Our target is a thioredoxin family protein from Archaea.

Here is its sequence: MLAMFETSEKKELMGKIAKEKSLVLFYASWCPDCARFMPTFNSLASKTKVTLLKAVIDEDENPIWDDFKIGRVPTVVLFENGKEKGRVEEKGGSIDAAKLKRLL

And here is the starting binder: DEEIERAARELLEEVIREVLEEEGLLDSPYAEELIEMLRRKMSGLFEEFVEELEEAAREGASEGDFEEILERAHRRFYRRALAYVDAWRREQ

This is the structural model for those sequences.
Amino acid sequence: MLAMFETSEKKELMGKIAKEKSLVLFYASWCPDCARFMPTFNSLASKTKVTLLKAVIDEDENPIWDDFKIGRVPTVVLFENGKEKGRVEEKGGSIDAAKLKRLL
Amino acid sequence: DEEIERAARELLEEVIREVLEEEGLLDSPYAEELIEMLRRKMSGLFEEFVEELEEAAREGASEGDFEEILERAHRRFYRRALAYVDAWRREQ
């Protein structure tokens, strides 16, 4: 339970998303708001049955940035059947807990 | 190399203003404060960029190699600056 799946690899991420409904946090370790938001994202593990995944995209060459259209971090995206169903990203780096709950 | 450092500085300054303009902050009373903050926060990235350019020059890198370095630096500067602006907004 404490070890949430995390990857920097597009292939692994795509494989997980294809298998089950997933809420994915896209983040970078150099991002201050990502560090602040992390406890909120982790707390969802006890509040939903949806699989929680992390995509760590520290490297600017990582194809995840462009292929998932990530313009800022943190960004949270809901996937179902390998397809994006919604996302939350807020100017100012603030992801509203109410918006996260509505996404689920 | 002073020429390399000057070119690198020009890119950083361009990206800082680009981010602030896109975020609607370049015309705000906070613009000077933000520019100074971003310069401070990104000084390590700037130094890494200068070193990368100097190494490429010493190794006789092609024009294409320099273009790739510049494109990557632009993206890196933009994303870092944006993240610092976002954090600054949260604290206001």

All the structures and effects on binding that follow come from computer prediction, not from laboratory experiments.

We begin with R76G, which is predicted to be helpful. Arg76, on the binder's third helix, lies against the target's Asp60 and forms a salt bridge with it, whereas glycine only grazes that residue. Why would giving up a salt bridge help? The binder's Arg79 and Arg80 also engage Asp60, so perhaps removing Arg76 eases a crowd of positive charges. R76G is carried forward, and this design becomes the incumbent, our best so far.

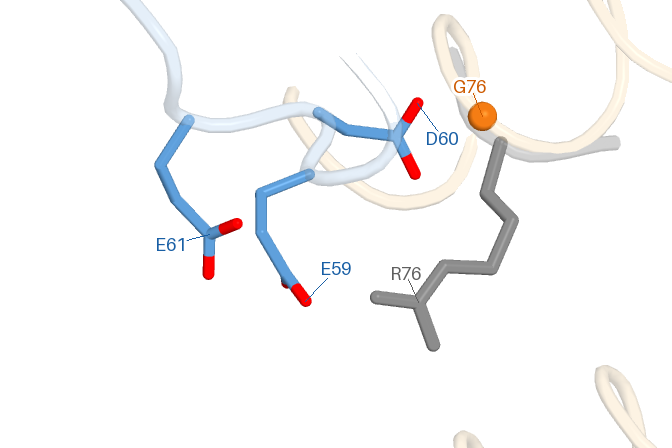
R76G beside the target's Glu59, Asp60 and Glu61, with the old side chain in gray, the new one in orange and target residues in blue. Dashes in these pictures mark polar contacts in a single prediction; the description keeps to bonds found in a majority of the models.

In round two, D86Q ranks worse than the incumbent. Further along the same helix, the binder's Asp86 pairs with the target's Arg72 and hydrogen-bonds to the backbone of its Gly92. Neutral glutamine keeps neither interaction, and the binder's Glu23, on the first helix, loses its own salt bridge to that arginine. Charge pairing here seems to matter, and Asp86 stays.

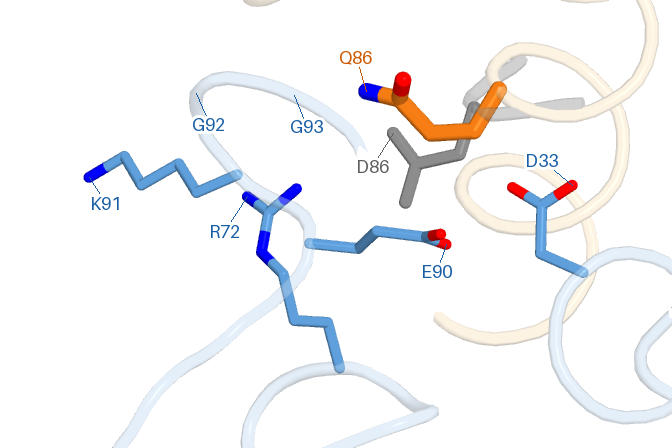
D86Q with the target's Asp33, Arg72, Glu90, Lys91, Gly92 and Gly93.

Next comes E91A, predicted to be harmless but no improvement. Neither glutamate nor alanine at this position, near the binder's C-terminus, makes lasting contact with the target. Elsewhere the binder's Glu23 parts from the target's Lys91, and its Ala83 from the target's Trp30, at no apparent cost. The incumbent stands.

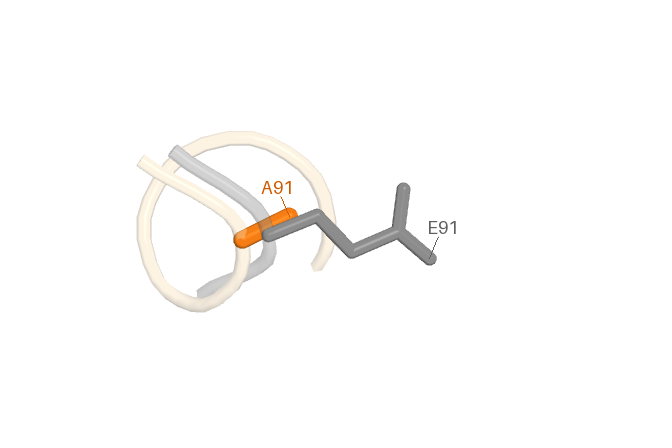
E91A, with no target residue near enough to draw.

For R80F, the predicted effect is strongly negative. The binder's Arg80 does double duty, resting on the target's Trp30 while its charged tip pairs with Asp60. Phenylalanine preserves the tryptophan contact but cannot form the salt bridge, and the neighboring Arg79 loses its bridge to Asp60 as well. Packing alone appears insufficient, so we keep the arginine.

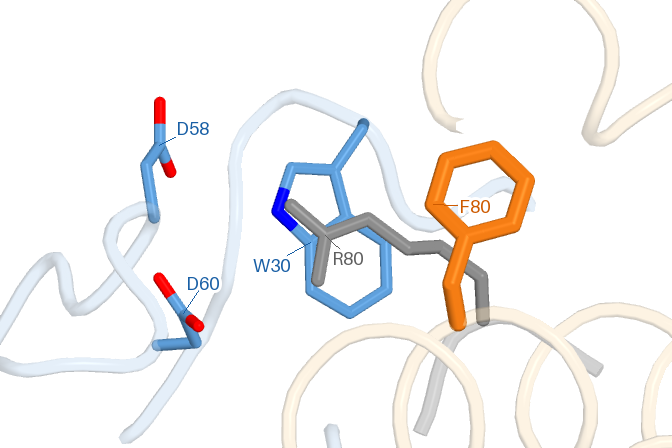
R80F with the target's Trp30, Asp58 and Asp60.

Round five tries that neighbor with R79L, which ranks far worse. In the incumbent, Arg79 nestles against the target's Trp30 and Trp65, hydrogen-bonds to the Asp60 backbone, and forms salt bridges with Asp60 and Asp66. Leucine retains only the Trp65 contact. The binder's Arg75 picks up Asp66, but that apparently cannot replace a side chain suited to both aromatic rings and acids. The mutation is dropped.

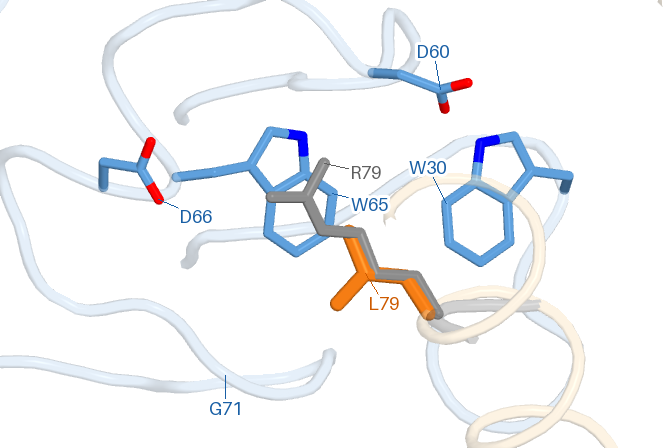
R79L with the target's Trp30, Asp60, Trp65, Asp66 and Gly71.

Back at position 80, R80I is computed to be unfavorable. Isoleucine still touches the target's Trp30, yet the salt bridges from binder positions 79 and 80 to Asp60 vanish again. A branched aliphatic group and an aromatic ring now show the same pattern, which points to the missing charge as a shared cause. Arg80 remains.

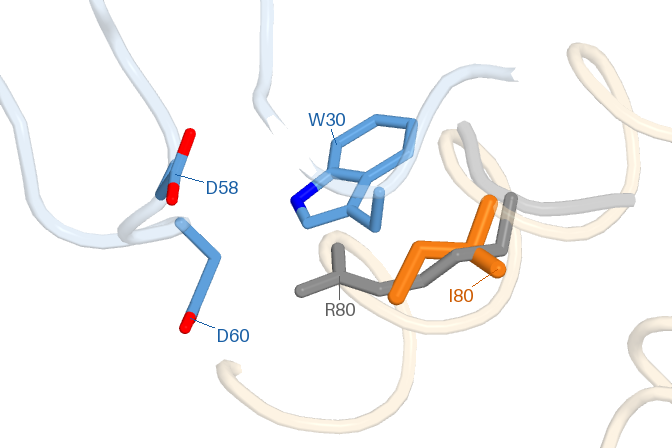
R80I with the target's Trp30, Asp58 and Asp60.

The mutation R79Y is predicted to be very harmful. The complex no longer has a reliably predicted arrangement, so we cannot say what the tyrosine touches. Like leucine, it lacks the charge that arginine offers the target's Asp60 and Asp66, a plausible reason for both results. We stay with Arg79.

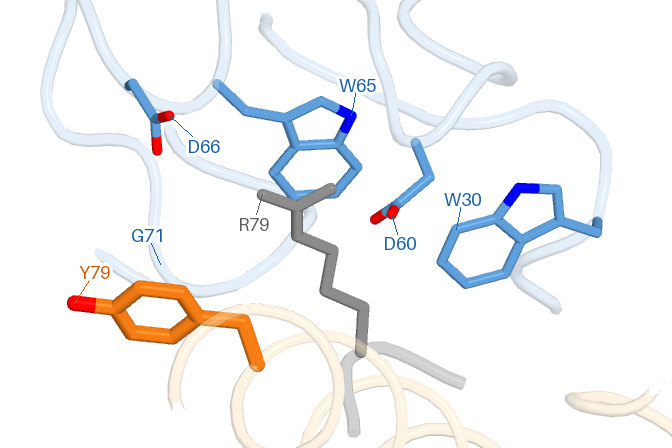
R79Y with the target's Trp30, Asp60, Trp65, Asp66 and Gly71.

In round eight, R80Y ranks far below the incumbent. Tyrosine sits against the target's Trp30, but its hydroxyl does not take over the interaction with Asp60, and the binder's Arg79 once more loses its salt bridge there. I would infer that Arg80 both pairs with this acid and helps hold its neighbor in place. The incumbent is unchanged.

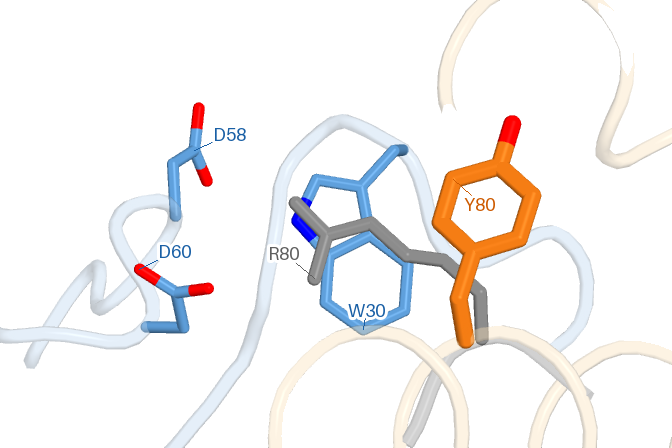
R80Y with the target's Trp30, Asp58 and Asp60.

Now consider D86E, whose predicted effect is negative. Glutamate preserves the salt bridge to the target's Arg72 and the hydrogen bond to Gly92. But it is one carbon longer, and its charge comes close to the target's Asp33, while the binder's Glu23 loses hold of Arg72. Length appears to matter along with charge, and aspartate is retained.

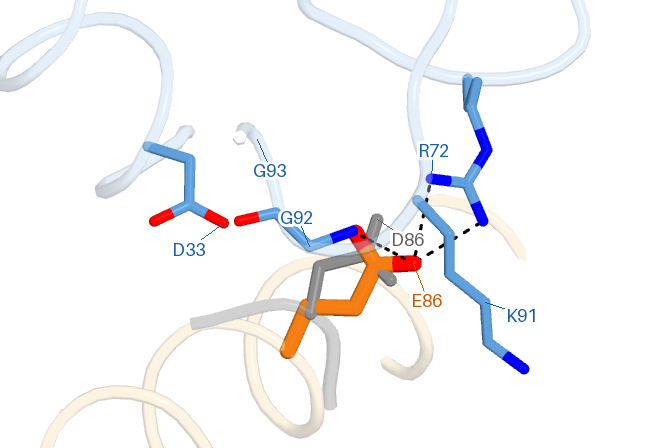
D86E with the target's Asp33, Arg72, Lys91, Gly92 and Gly93.

Round ten brings R90G, which is computed to be favorable. Near the end of the third helix, the binder's Arg90 forms a salt bridge with the target's Asp33 but also presses against the like-charged Arg36. Glycine gives up both and only skims the surface, so relief of repulsion may outweigh the lost attraction. The binder's Asp86 also trades its Gly92 contacts for one with the target's Glu90, despite their like charges. The design carrying R76G/R90G is the new incumbent.

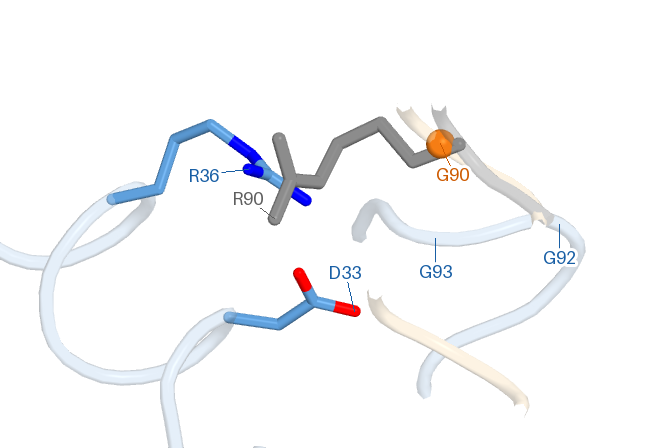
R90G with the target's Asp33, Arg36, Gly92 and Gly93.

With R72K, the ranking is essentially unchanged. This is the binder's own Arg72, on the third helix, which leans on the target's Glu61 and forms a salt bridge with it. Lysine does the same, suggesting that either long, positive side chain will serve. With nothing gained, the arginine stays.

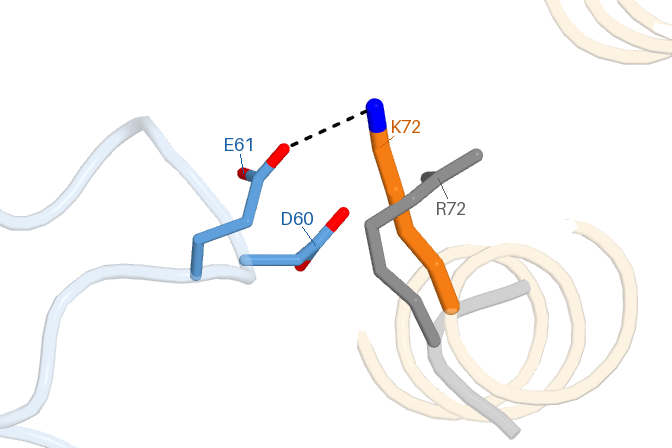
R72K with the target's Asp60 and Glu61.

One position along, A73G is predicted to be harmless. Neither residue has a persistent contact with the target, so the lost methyl group presumably matters little to the interface. The incumbent keeps its alanine.

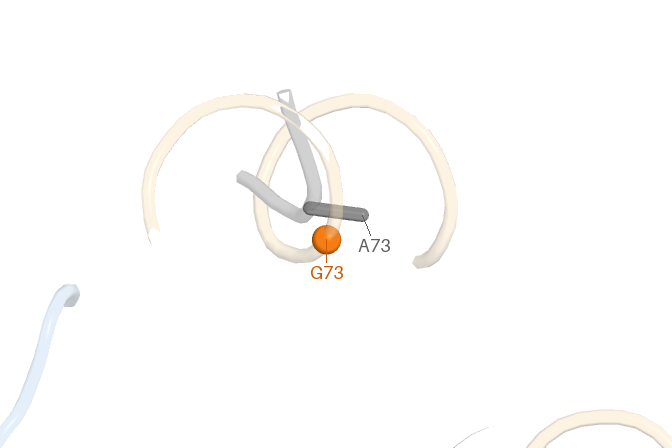
A73G, with no target residue in drawing range.

In round thirteen, D86H is computed to be highly unfavorable. Histidine replaces the binder aspartate's like-charge encounter with the target's Glu90 by a hydrogen bond, which sounds attractive. However, the target's Arg72 loses its salt bridges to both position 86 and Glu23, and the binder's Arg72 loses its bridge to Glu61. Those losses probably dominate, and we discard the mutation.

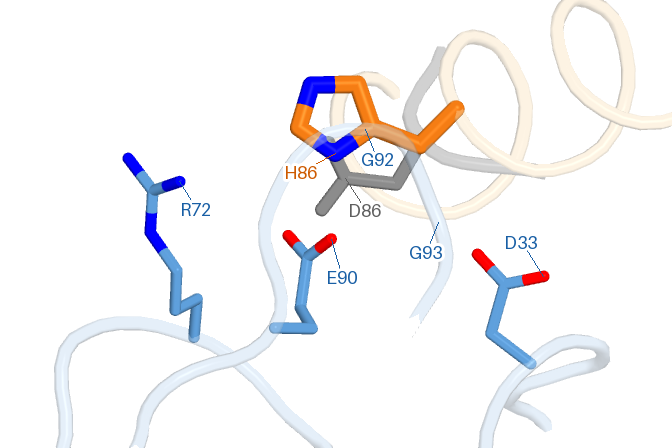
D86H with the target's Asp33, Arg72, Glu90, Gly92 and Gly93.

The predicted effect of Y84Q is neutral. The binder's Tyr84 rests its ring on the target's Pro32, which glutamine hardly reaches. This contact seems dispensable, perhaps because the binder's Ala87 also covers the proline. The incumbent holds.

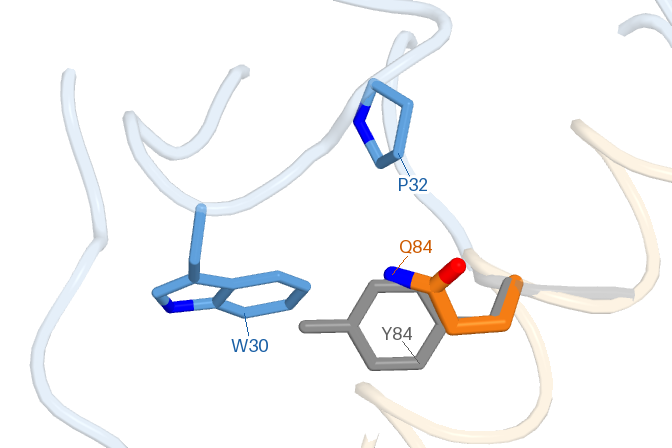
Y84Q with the target's Trp30 and Pro32.

Round fifteen repeats D86E, now with Gly90 present, and again it ranks worse. Glutamate still pairs with the target's Arg72 and still approaches the like-charged Asp33. The backbone of the binder's Ala87 loses a hydrogen bond to Asp33, and Glu23 switches from the target's Arg72 to Lys91. Every replacement for Asp86 has broken that Glu23 bridge to Arg72, so the short aspartate, which we keep, may be what lets both acids share the arginine.

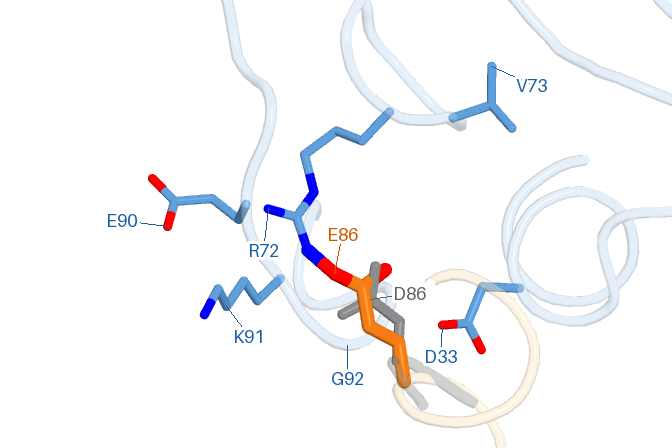
D86E with the target's Asp33, Arg72, Val73, Glu90, Lys91 and Gly92.

Then P29E ranks about level with the incumbent. Position 29 lies in a binder loop, where neither proline nor glutamate stays in touch with the target. At the interface, the binder's Asp86 moves from the target's Glu90 toward Asp33, and Ala87 loses its hydrogen bond, with no evident net effect. The mutation is not adopted.

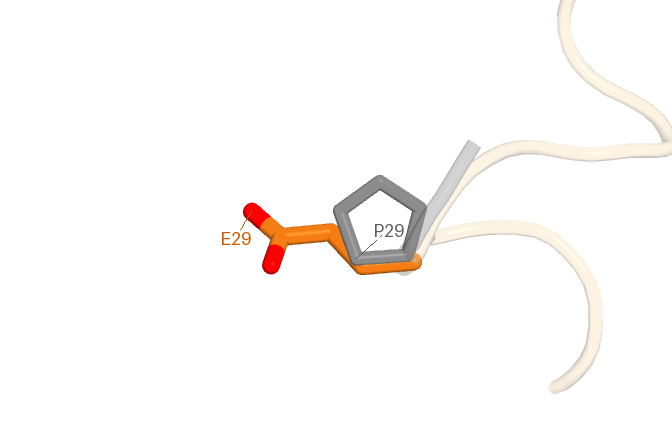
P29E, with no target residue close enough to show.

The best design overall therefore carries R76G/R90G. It ranks far better than the start, and its interface is predicted with confidence.

Here is its sequence: DEEIERAARELLEEVIREVLEEEGLLDSPYAEELIEMLRRKMSGLFEEFVEELEEAAREGASEGDFEEILERAHRGFYRRALAYVDAWRGEQ

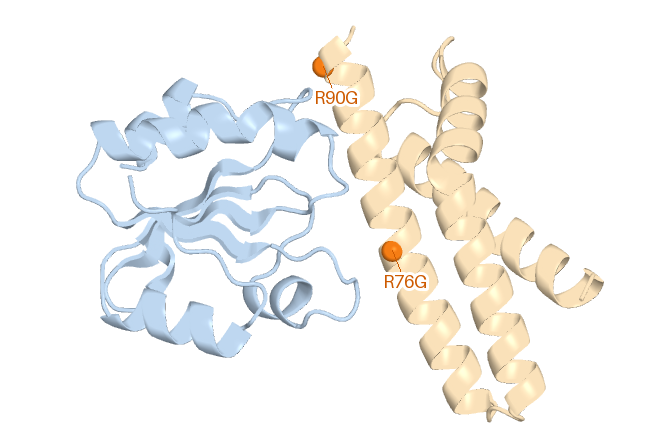
The whole final complex, with the target in pale blue, the binder in pale orange and the changed side chains marked as orange spheres.

So what does this target want? The predictions favor a helix presenting arginines at 79 and 80, which lie against the target's tryptophans and bring charge to Asp60 and, from position 79, Asp66. The uncharged replacements tried at either position all rank worse. At 86 they favor a short acid, which joins the binder's Glu23 in pairing with the target's Arg72; longer or uncharged residues are best avoided there.

Around this core, binder position 72 accepts arginine or lysine opposite the target's Glu61. The binder's Leu82, Ala83 and Ala87 supply nonpolar contact with the target's Arg72, Trp30 and Pro32, respectively, though they were never varied, while positions 29, 73, 84 and 91 tolerate the changes tried. At 76 and 90, the predictions prefer glycine to arginine, so avoid adding a salt bridge when it also crowds the binder's other positive charges or the target's Arg36.